Engineer: The binder covers a patch of helices and loops where exposed hydrophobic side chains lie among polar and charged ones. That surface belongs to a Serratia protein of the biofilm development regulator YmgB/AriR family, and our sequence may be just one domain of it.

The target is: MNKRENIAIEISNYFSDTGITLKNEFELLGLIVAEMSQQDSPLSKKAIILKIYKRLEAEKKEELLFQYRKLLAFFL

The starting binder, a nanobody, is: QVQLVESGGRLVQTGGSLRLSCAASGDTDSILIMGWFRQAPGKEREFVAAIRWSTGRTYYADSVAGRFTISRDNAKNTVALQMNSLKPEDTAIYYCAAFSKLSEDYFYVYWGQGTQVTVSS

Modelled complex:
């Protein structure tokens, strides 16, 4: 089993363990908002874009990649 | 500033229906997306449904698709969540949220205080 397959298995197990299912880009926005708004402060557009980019880099499932790209376009 | 007030949460039986309401006031012109989140005991807050203010397009979490309907009343700056075919798993505090534009570089999320929904067997 090569390095790339091991990484893909780890990411898949993570999402399976958390029960996260994303049907649209605003579900993704909801996750990002929940993570960021714990600070009760304005949300930087740049910070939101960076979080989308980080998730897009780690994501392998085509359905999720499509949603990340749609959300990125909403902010650009 | 935007203020959000939820109402309508109560105890219902499995299979029942319930309608939640959220009234927005203040700088409602800044709202880009309005929606609902929920938080069950011991779990993280999760997305339920949203409506894009400019288009009226609606979005749902997979767990509620086909059972819940979000709608808006523009004349009253109110969104509603019609919840049908309720299950014990839908038990949670439901929070209204508004994702608003502050400037070209900054946004803000306003939250209501939450309304309790309890679904019994």
């Amino acid at each position: 089993m090569n390095k790339r397959e091991n990484i893909a298995i780890e990411i898949s197990n993570y999402f399976s363990d958390t029960g996260i299912t994303l049907k649209n880009e605003f579900e993704l926005l909801g996750l990002i908002v929940a993570e960021m708004s714990q600070q009760d402060s304005p949300l930087s557009k740049k910070a939101i874009i960076l979080k989308i980019y980080k998730r897009l880099e780690a994501e392998k499932k085509e359905e999720l990649l499509f949603q990340y790209r749609k959300l990125l376009a909403f902010f650009l | 500033q935007v203020q959000l007030v939820e109402s309508g949460g109560r105890l219902v039986q499995t299979g029942g229906s319930l309608r939640l309401s959220c009234a927005a006031s203040g700088d409602t012109d800044s709202i880009l997306i309005m929606g609902w989140f929920r938080q069950a005991p011991g779990k993280e807050r999760e997305f339920v449904a949203a409506i894009r203010w400019s288009t009226g397009r609606t979005y749902y979490a997979d767990s509620v698709a086909g059972r819940f309907t979000i709608s808006r009343d523009n004349a009253k700056n109110t969104v509603a969540l019609q919840m049908n075919s309720l299950k014990p798993e839908d038990t949670a505090i439901y929070y209204c949220a508004a994702f608003s534009k502050l400037s070209e570089d900054y946004f803000y999320v306003y939250w209501g205080q939450g309304t309790q929904v309890t679904v019994s067997s």

Analyst: None of these binders has been made or assayed, so every structure and binding effect is a prediction. Numbering runs sequentially along each chain and follows no antibody scheme. Each round is compared with the parent, meaning the best design so far.

Engineer: What does Y108Q, in the binder's CDR3 loop, do?

Analyst: Predicted affinity is higher. Tyr108 hydrogen-bonds to the target's Asp40 and lies against its Ser41 and Pro42, whereas Gln108 bonds to the Asp40 backbone. The flexible amide may suit this loop better than a bulky ring. Elsewhere, binder Asp62 loses its salt bridge to target Lys23, and binder Phe99 loses contact with target Val33. Y108Q is carried forward.

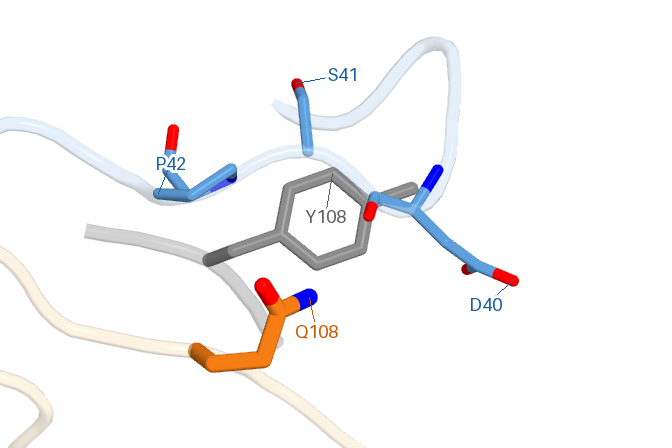
Y108Q beside target Asp40, Ser41 and Pro42, with the old side chain gray, the new one orange and target residues blue. Here and below, any dashes link polar atoms that lie close in one sampled model; the text follows the consensus of the predictions, so the two can differ.

Engineer: How about Y106S, in the same loop?

Analyst: It is expected to hurt badly. Tyr106 rests against the target's Pro42 and Ser44, and with serine the binder cannot be placed reliably. Aromatic rings stack well on proline, and serine is probably too small to cover that surface. Tyr106 stays.

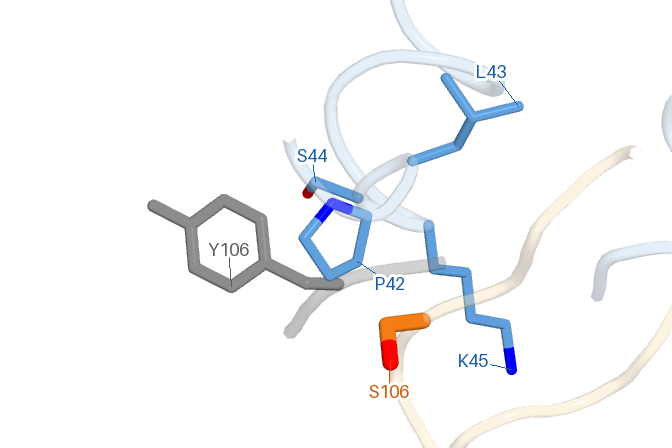
Y106S with the target stretch from Pro42 to Lys45.

Engineer: What comes of pairing Y59R in CDR2 with F107Y in CDR3?

Analyst: The modelled interaction gets stronger. Arg59 keeps the tyrosine's contacts with target Asn24 and Phe26 and adds a salt bridge to Glu25, though it sits near the target's positive Lys70. Tyr107 behaves like the phenylalanine, bonding backbone to backbone with target Leu43 and touching Lys45 and Phe75. Binder Ala50 also gains contact with target Phe26, and binder Phe99 with target Phe74. The salt bridge is a plausible contributor, but neither replacement is tried alone, so neither gets the credit. Both enter the parent.

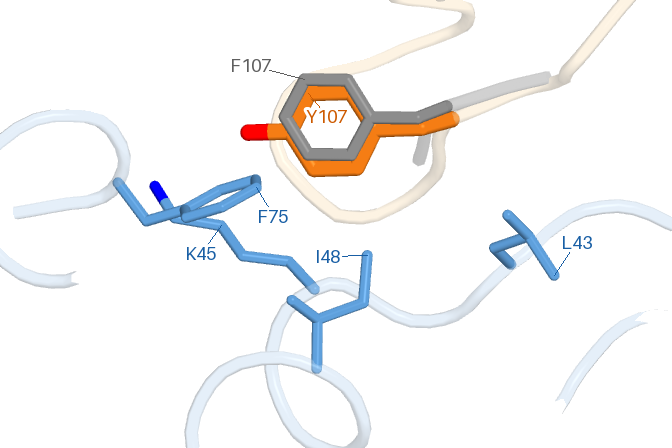
F107Y among target Leu43, Lys45, Ile48 and Phe75.

Engineer: And if that new tyrosine changes again, with Y107L?

Analyst: Predicted affinity is far lower. The parent's ring lies against target Lys45 and Phe75, while the leucine variant has no dependable bound arrangement. Since phenylalanine and tyrosine both fit, I infer that the site needs a broad, flat ring as well as hydrophobicity. The parent keeps Tyr107.

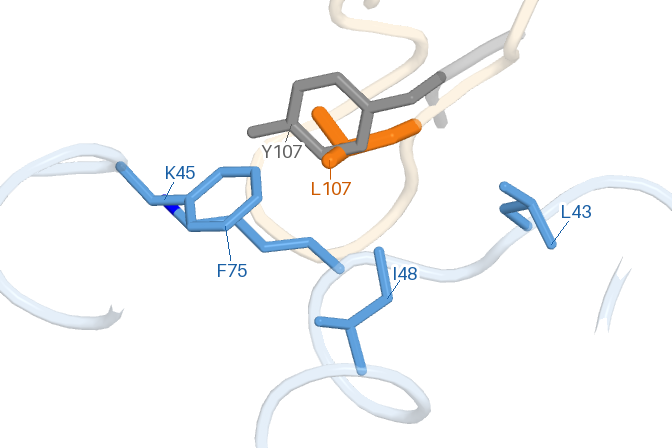
Y107L with target Leu43, Lys45, Ile48 and Phe75.

Engineer: How does a round combining F99L and Y106F, both in CDR3, turn out?

Analyst: The pair is predicted to be very harmful. In the parent, Phe99 sits among the target's Leu29, Ile48, Phe74 and Phe75, and Tyr106 covers target Pro42 and Ser44. The variant's placement is too uncertain to assign contacts. It gives up a ring at one site and a hydroxyl at the other, and this round cannot separate their costs. Neither replacement is kept.

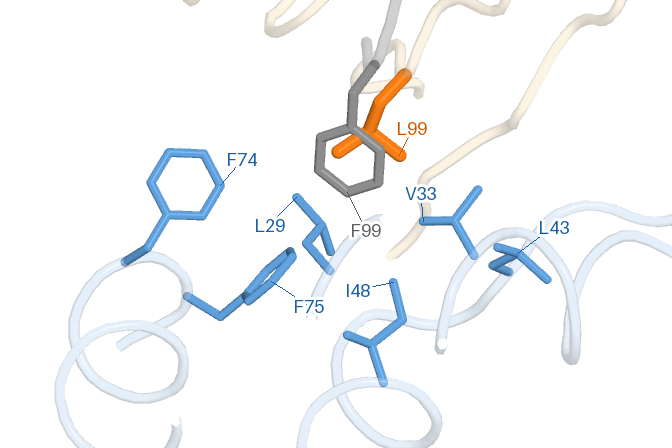
F99L amid target Leu29, Val33, Leu43, Ile48, Phe74 and Phe75.

Engineer: What about Y107V?

Analyst: That variant is expected to be a much weaker binder, and it is set aside. Tyr107 pairs its backbone with target Leu43 and reaches Lys45 and Phe75, but with valine no convincing complex emerges. Valine is shorter even than leucine and branches next to the backbone, so it probably cannot span the surface the ring covers.

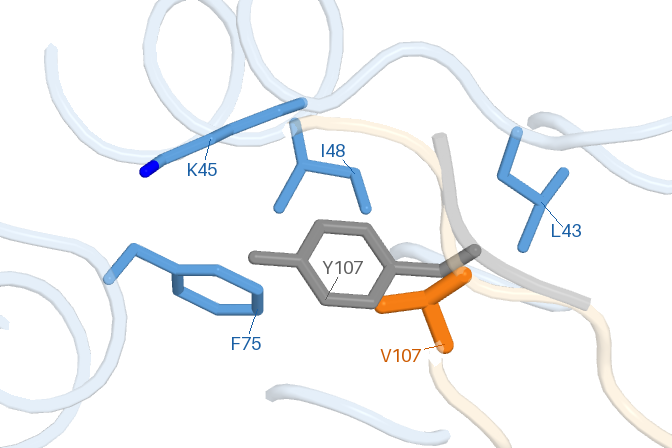
Y107V laid onto the parent's pose, near target Leu43, Lys45, Ile48 and Phe75.

Engineer: In CDR1, what do L32I and I33V do together?

Analyst: The modelled interaction gets much weaker. The parent's Leu32 touches target Phe74, and its Ile33 touches both Phe26 and Phe74. The variant has no trustworthy position on the target. Moving one branch and removing a methyl group may spoil the fit against those rings, even though both side chains remain hydrophobic. The parent is unchanged.

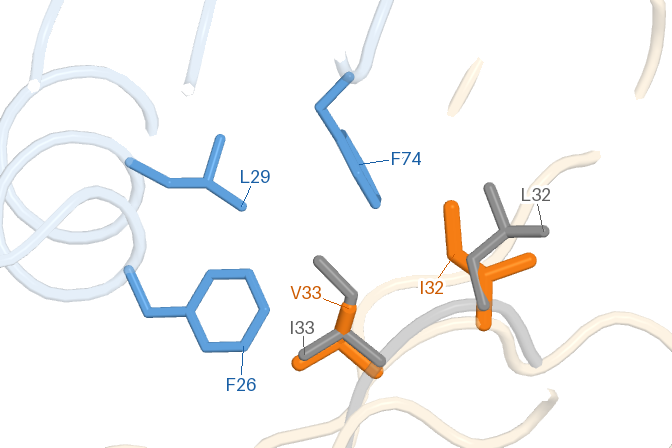
L32I and I33V beside target Phe26, Leu29 and Phe74.

Engineer: And I33V by itself?

Analyst: Predicted affinity is lower, though the drop is smaller than for the pair. Val33 still touches target Phe26 and Phe74, perhaps less snugly than isoleucine. Binder Tyr107 gains contact with target Ile48, while binder Asp62 loses target Thr21. The comparison suggests that L32I adds to the damage, at least alongside valine. Ile33 stays.

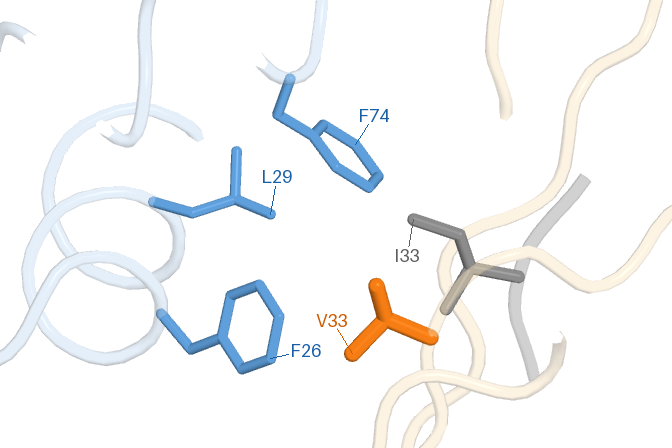
I33V with target Phe26, Leu29 and Phe74.

Engineer: How does R57K, in CDR2, fare?

Analyst: It is predicted to be harmless, with no real gain. Arg57 only grazes target Phe26, and Lys57 only grazes Glu25 and Phe26. Trading one long, positive side chain for another at the rim probably alters little. The parent retains arginine.

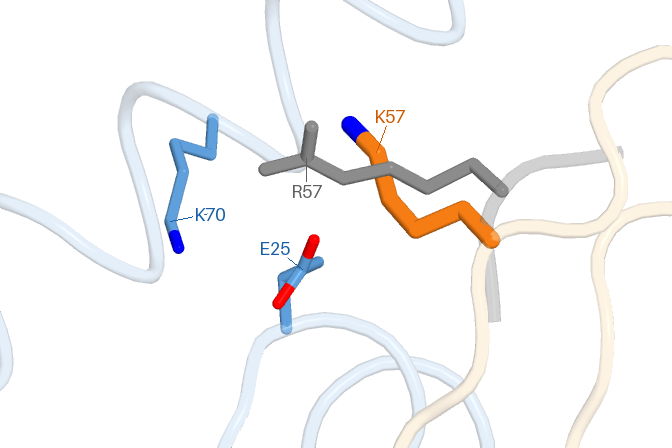
R57K near target Glu25 and Lys70.

Engineer: Back in CDR3, what is the effect of L102F?

Analyst: It is expected to help. Leu102 rests on target Pro42, yet Phe102 makes no consistent contact with the target. Elsewhere, binder Tyr107 picks up target Ile48, and binder Phe99 loses target Phe74. The larger ring might influence the loop's shape, but the contacts do not explain the gain. Phe102 joins the parent.

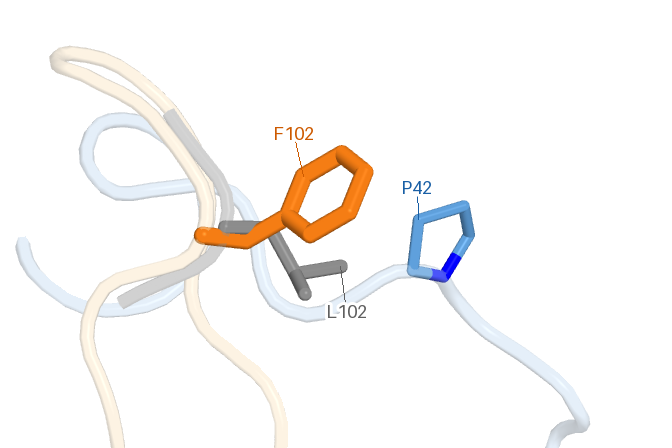
L102F shown with target Pro42.

Engineer: What happens with R59A and Y107N together?

Analyst: Predicted affinity is much lower, and both are dropped. In the parent, Arg59 forms the salt bridge to target Glu25, and Tyr107 lies against target Lys45, Ile48 and Phe75. The variant cannot be positioned with any certainty. Alanine removes charge and reach, while asparagine puts a small polar group at a largely hydrophobic site. Either or both could be responsible.

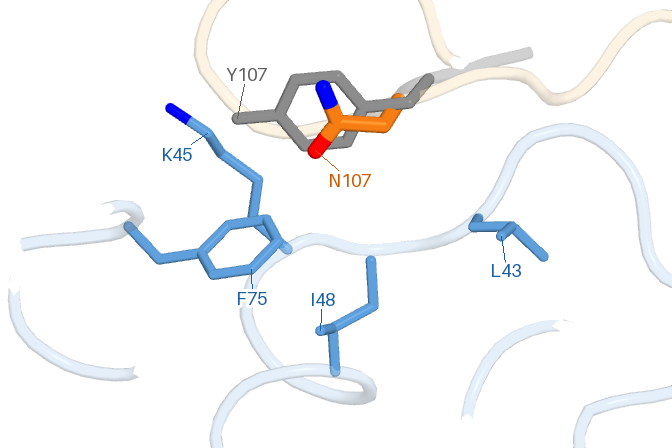
Y107N beside target Leu43, Lys45, Ile48 and Phe75.

Engineer: What does F99L do alone?

Analyst: It is expected to hurt a great deal. In the current parent, Phe99 presses against target Leu29, Val33 and Phe75, whereas Leu99 merely brushes Leu29, Phe74 and Phe75. Binder Phe102 gains contact with target Pro42, which does not compensate. Leucine appears too small for this hydrophobic hollow, so Phe99 stays. This loss could also account for the earlier result with Y106F, whose own effect remains unknown.

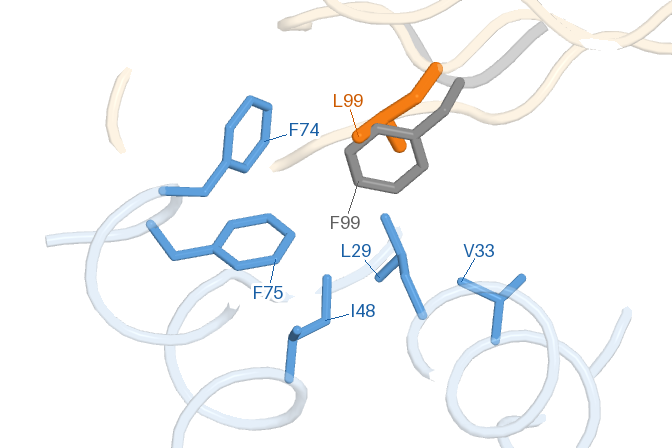
F99L among target Leu29, Val33, Ile48, Phe74 and Phe75.

Engineer: And the CDR3 pair D105Y and Y107D?

Analyst: This is expected to be a far weaker binder. The parent's Asp105 and Tyr107 form backbone hydrogen bonds with target Lys45 and Leu43, respectively, but the variant yields no reliable complex. A carboxylate is probably a poor substitute for a ring beside target Ile48 and Phe75, although the share due to D105Y is unresolved. Neither goes forward.

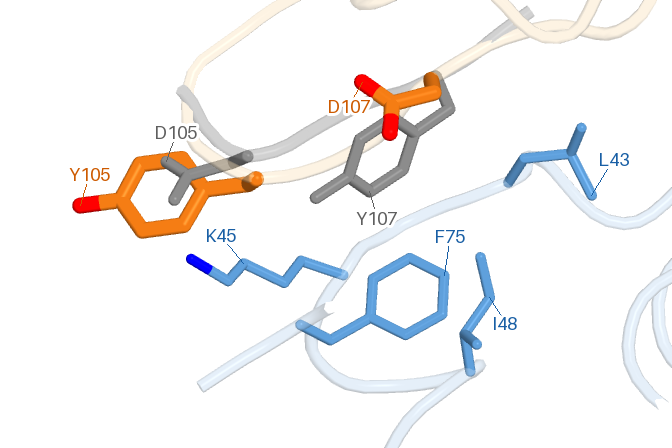
D105Y and Y107D laid onto the parent's pose, with target Leu43, Lys45, Ile48 and Phe75.

Engineer: Further along CDR3, what about V109T?

Analyst: Predicted affinity is about the same. Val109 sits against target Val33, while Thr109 makes only glancing contact with Val33 and Leu43. Threonine has nearly the same shape, with a hydroxyl in place of a methyl, so this position seems to tolerate some polarity. Valine remains in the parent.

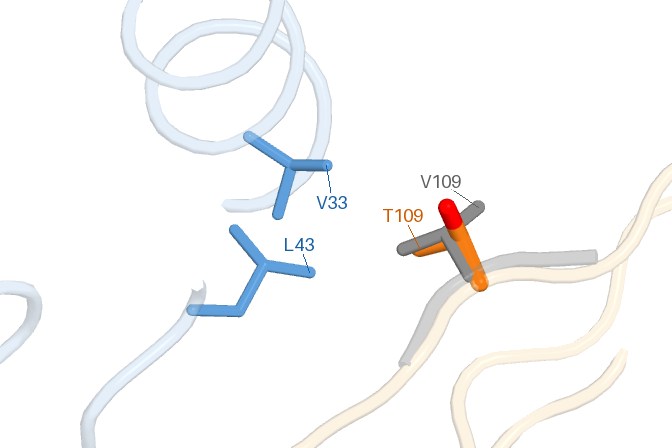
V109T next to target Val33 and Leu43.

Engineer: How does L32M, in CDR1, compare with the parent?

Analyst: The modelled interaction is essentially unchanged. Met32 touches target Phe74 just as Leu32 does. Its flexible chain may adapt to the ring more easily than isoleucine, which branches close to the backbone, though isoleucine appears here only in a pair. Leu32 is retained.

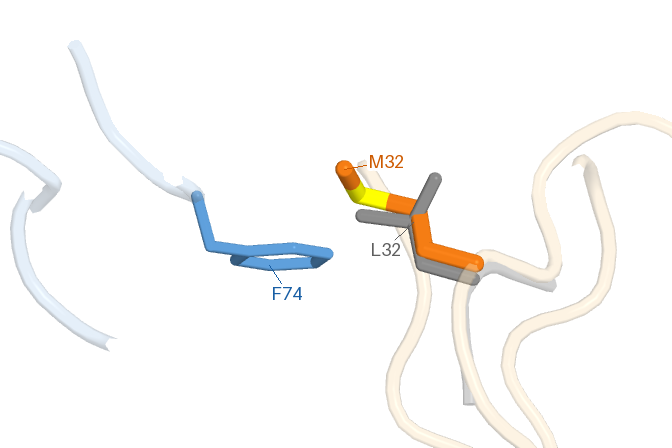
L32M beside target Phe74.

Engineer: What does R59L do in CDR2?

Analyst: It is predicted to be very harmful. Arg59 lies along target Asn24, Glu25 and Phe26, and with leucine the binding geometry becomes uncertain. The lost salt bridge is unlikely to be the whole reason, because the starting tyrosine fits without one. Arginine and tyrosine both offer reach and a polar tip, which this site may need. Arg59 stays.

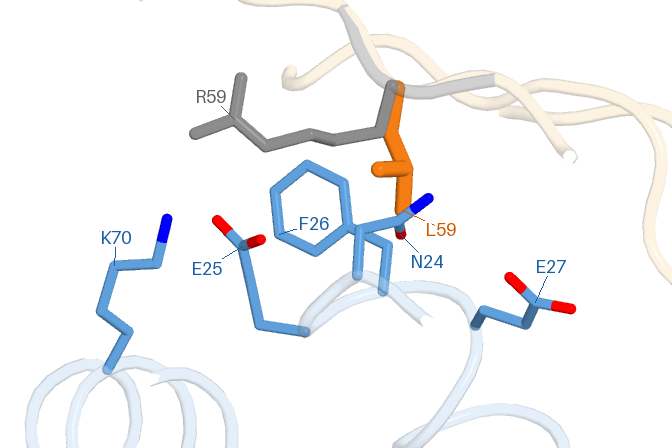
R59L laid onto the parent's pose, near target Asn24, Glu25, Phe26, Glu27 and Lys70.

Engineer: And R52G, also in CDR2?

Analyst: The modelled interaction gets far weaker, so the replacement is dropped. Arg52 lies against target Phe26 and Phe74, where its long chain and flat, positive end suit aromatic rings. The glycine variant has no well-defined placement. Losing the whole side chain probably leaves a gap and may also loosen the loop.

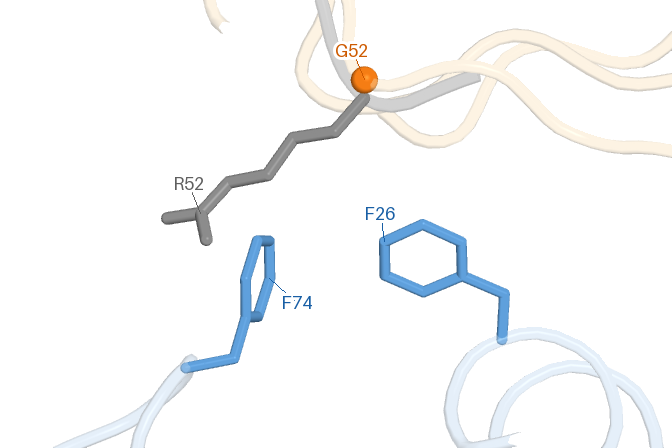
R52G with target Phe26 and Phe74.

Engineer: Which design comes out best overall?

Analyst: The one carrying Y59R, L102F, F107Y and Y108Q. Its predicted affinity is far higher than the starting nanobody's, and its interface is modelled with confidence.

Its sequence is: QVQLVESGGRLVQTGGSLRLSCAASGDTDSILIMGWFRQAPGKEREFVAAIRWSTGRTRYADSVAGRFTISRDNAKNTVALQMNSLKPEDTAIYYCAAFSKFSEDYYQVYWGQGTQVTVSS

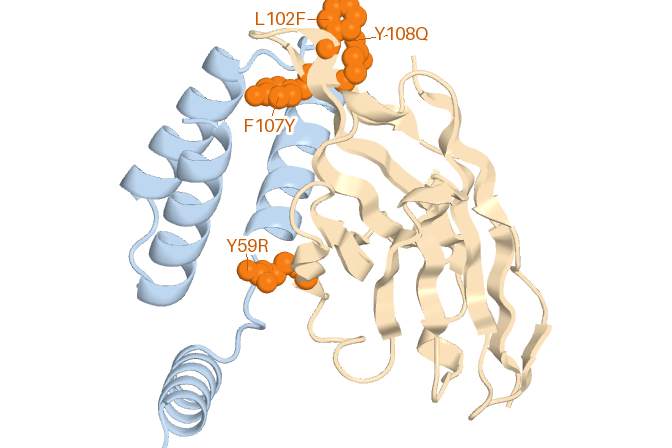
The whole final complex, with the target pale blue, the binder pale orange and the side chains changed by Y59R, L102F, F107Y and Y108Q as orange spheres.

Engineer: So what does this target want from a binder?

Analyst: The predictions favor large, well-fitted side chains over its hydrophobic surface. The binder's Leu32, Ile33 and Arg52 together cover target Phe26 and Phe74, while binder Phe99 fills the space by target Leu29, Val33 and Phe75. An aromatic ring at binder position 107 meets target Lys45, Ile48 and Phe75. Next to it, Tyr106 covers target Pro42, and backbone hydrogen bonds tie CDR3 to target Leu43 and Lys45.

At the polar edges, they favor a long side chain with a polar tip at binder position 59, such as arginine facing target Glu25, and glutamine at 108. Phenylalanine is preferred at binder position 102, for reasons the contacts leave open. The binder tolerates methionine at 32, lysine at 57 and threonine at 109, without predicted gain.

The changes to avoid in the binder are shrinking 33, 52 or 106, putting leucine at 59, and trading the rings at 99 or 107 for aliphatic side chains. Even replacements that remain hydrophobic are predicted to weaken binding when they give up the size and shape these sites appear to need.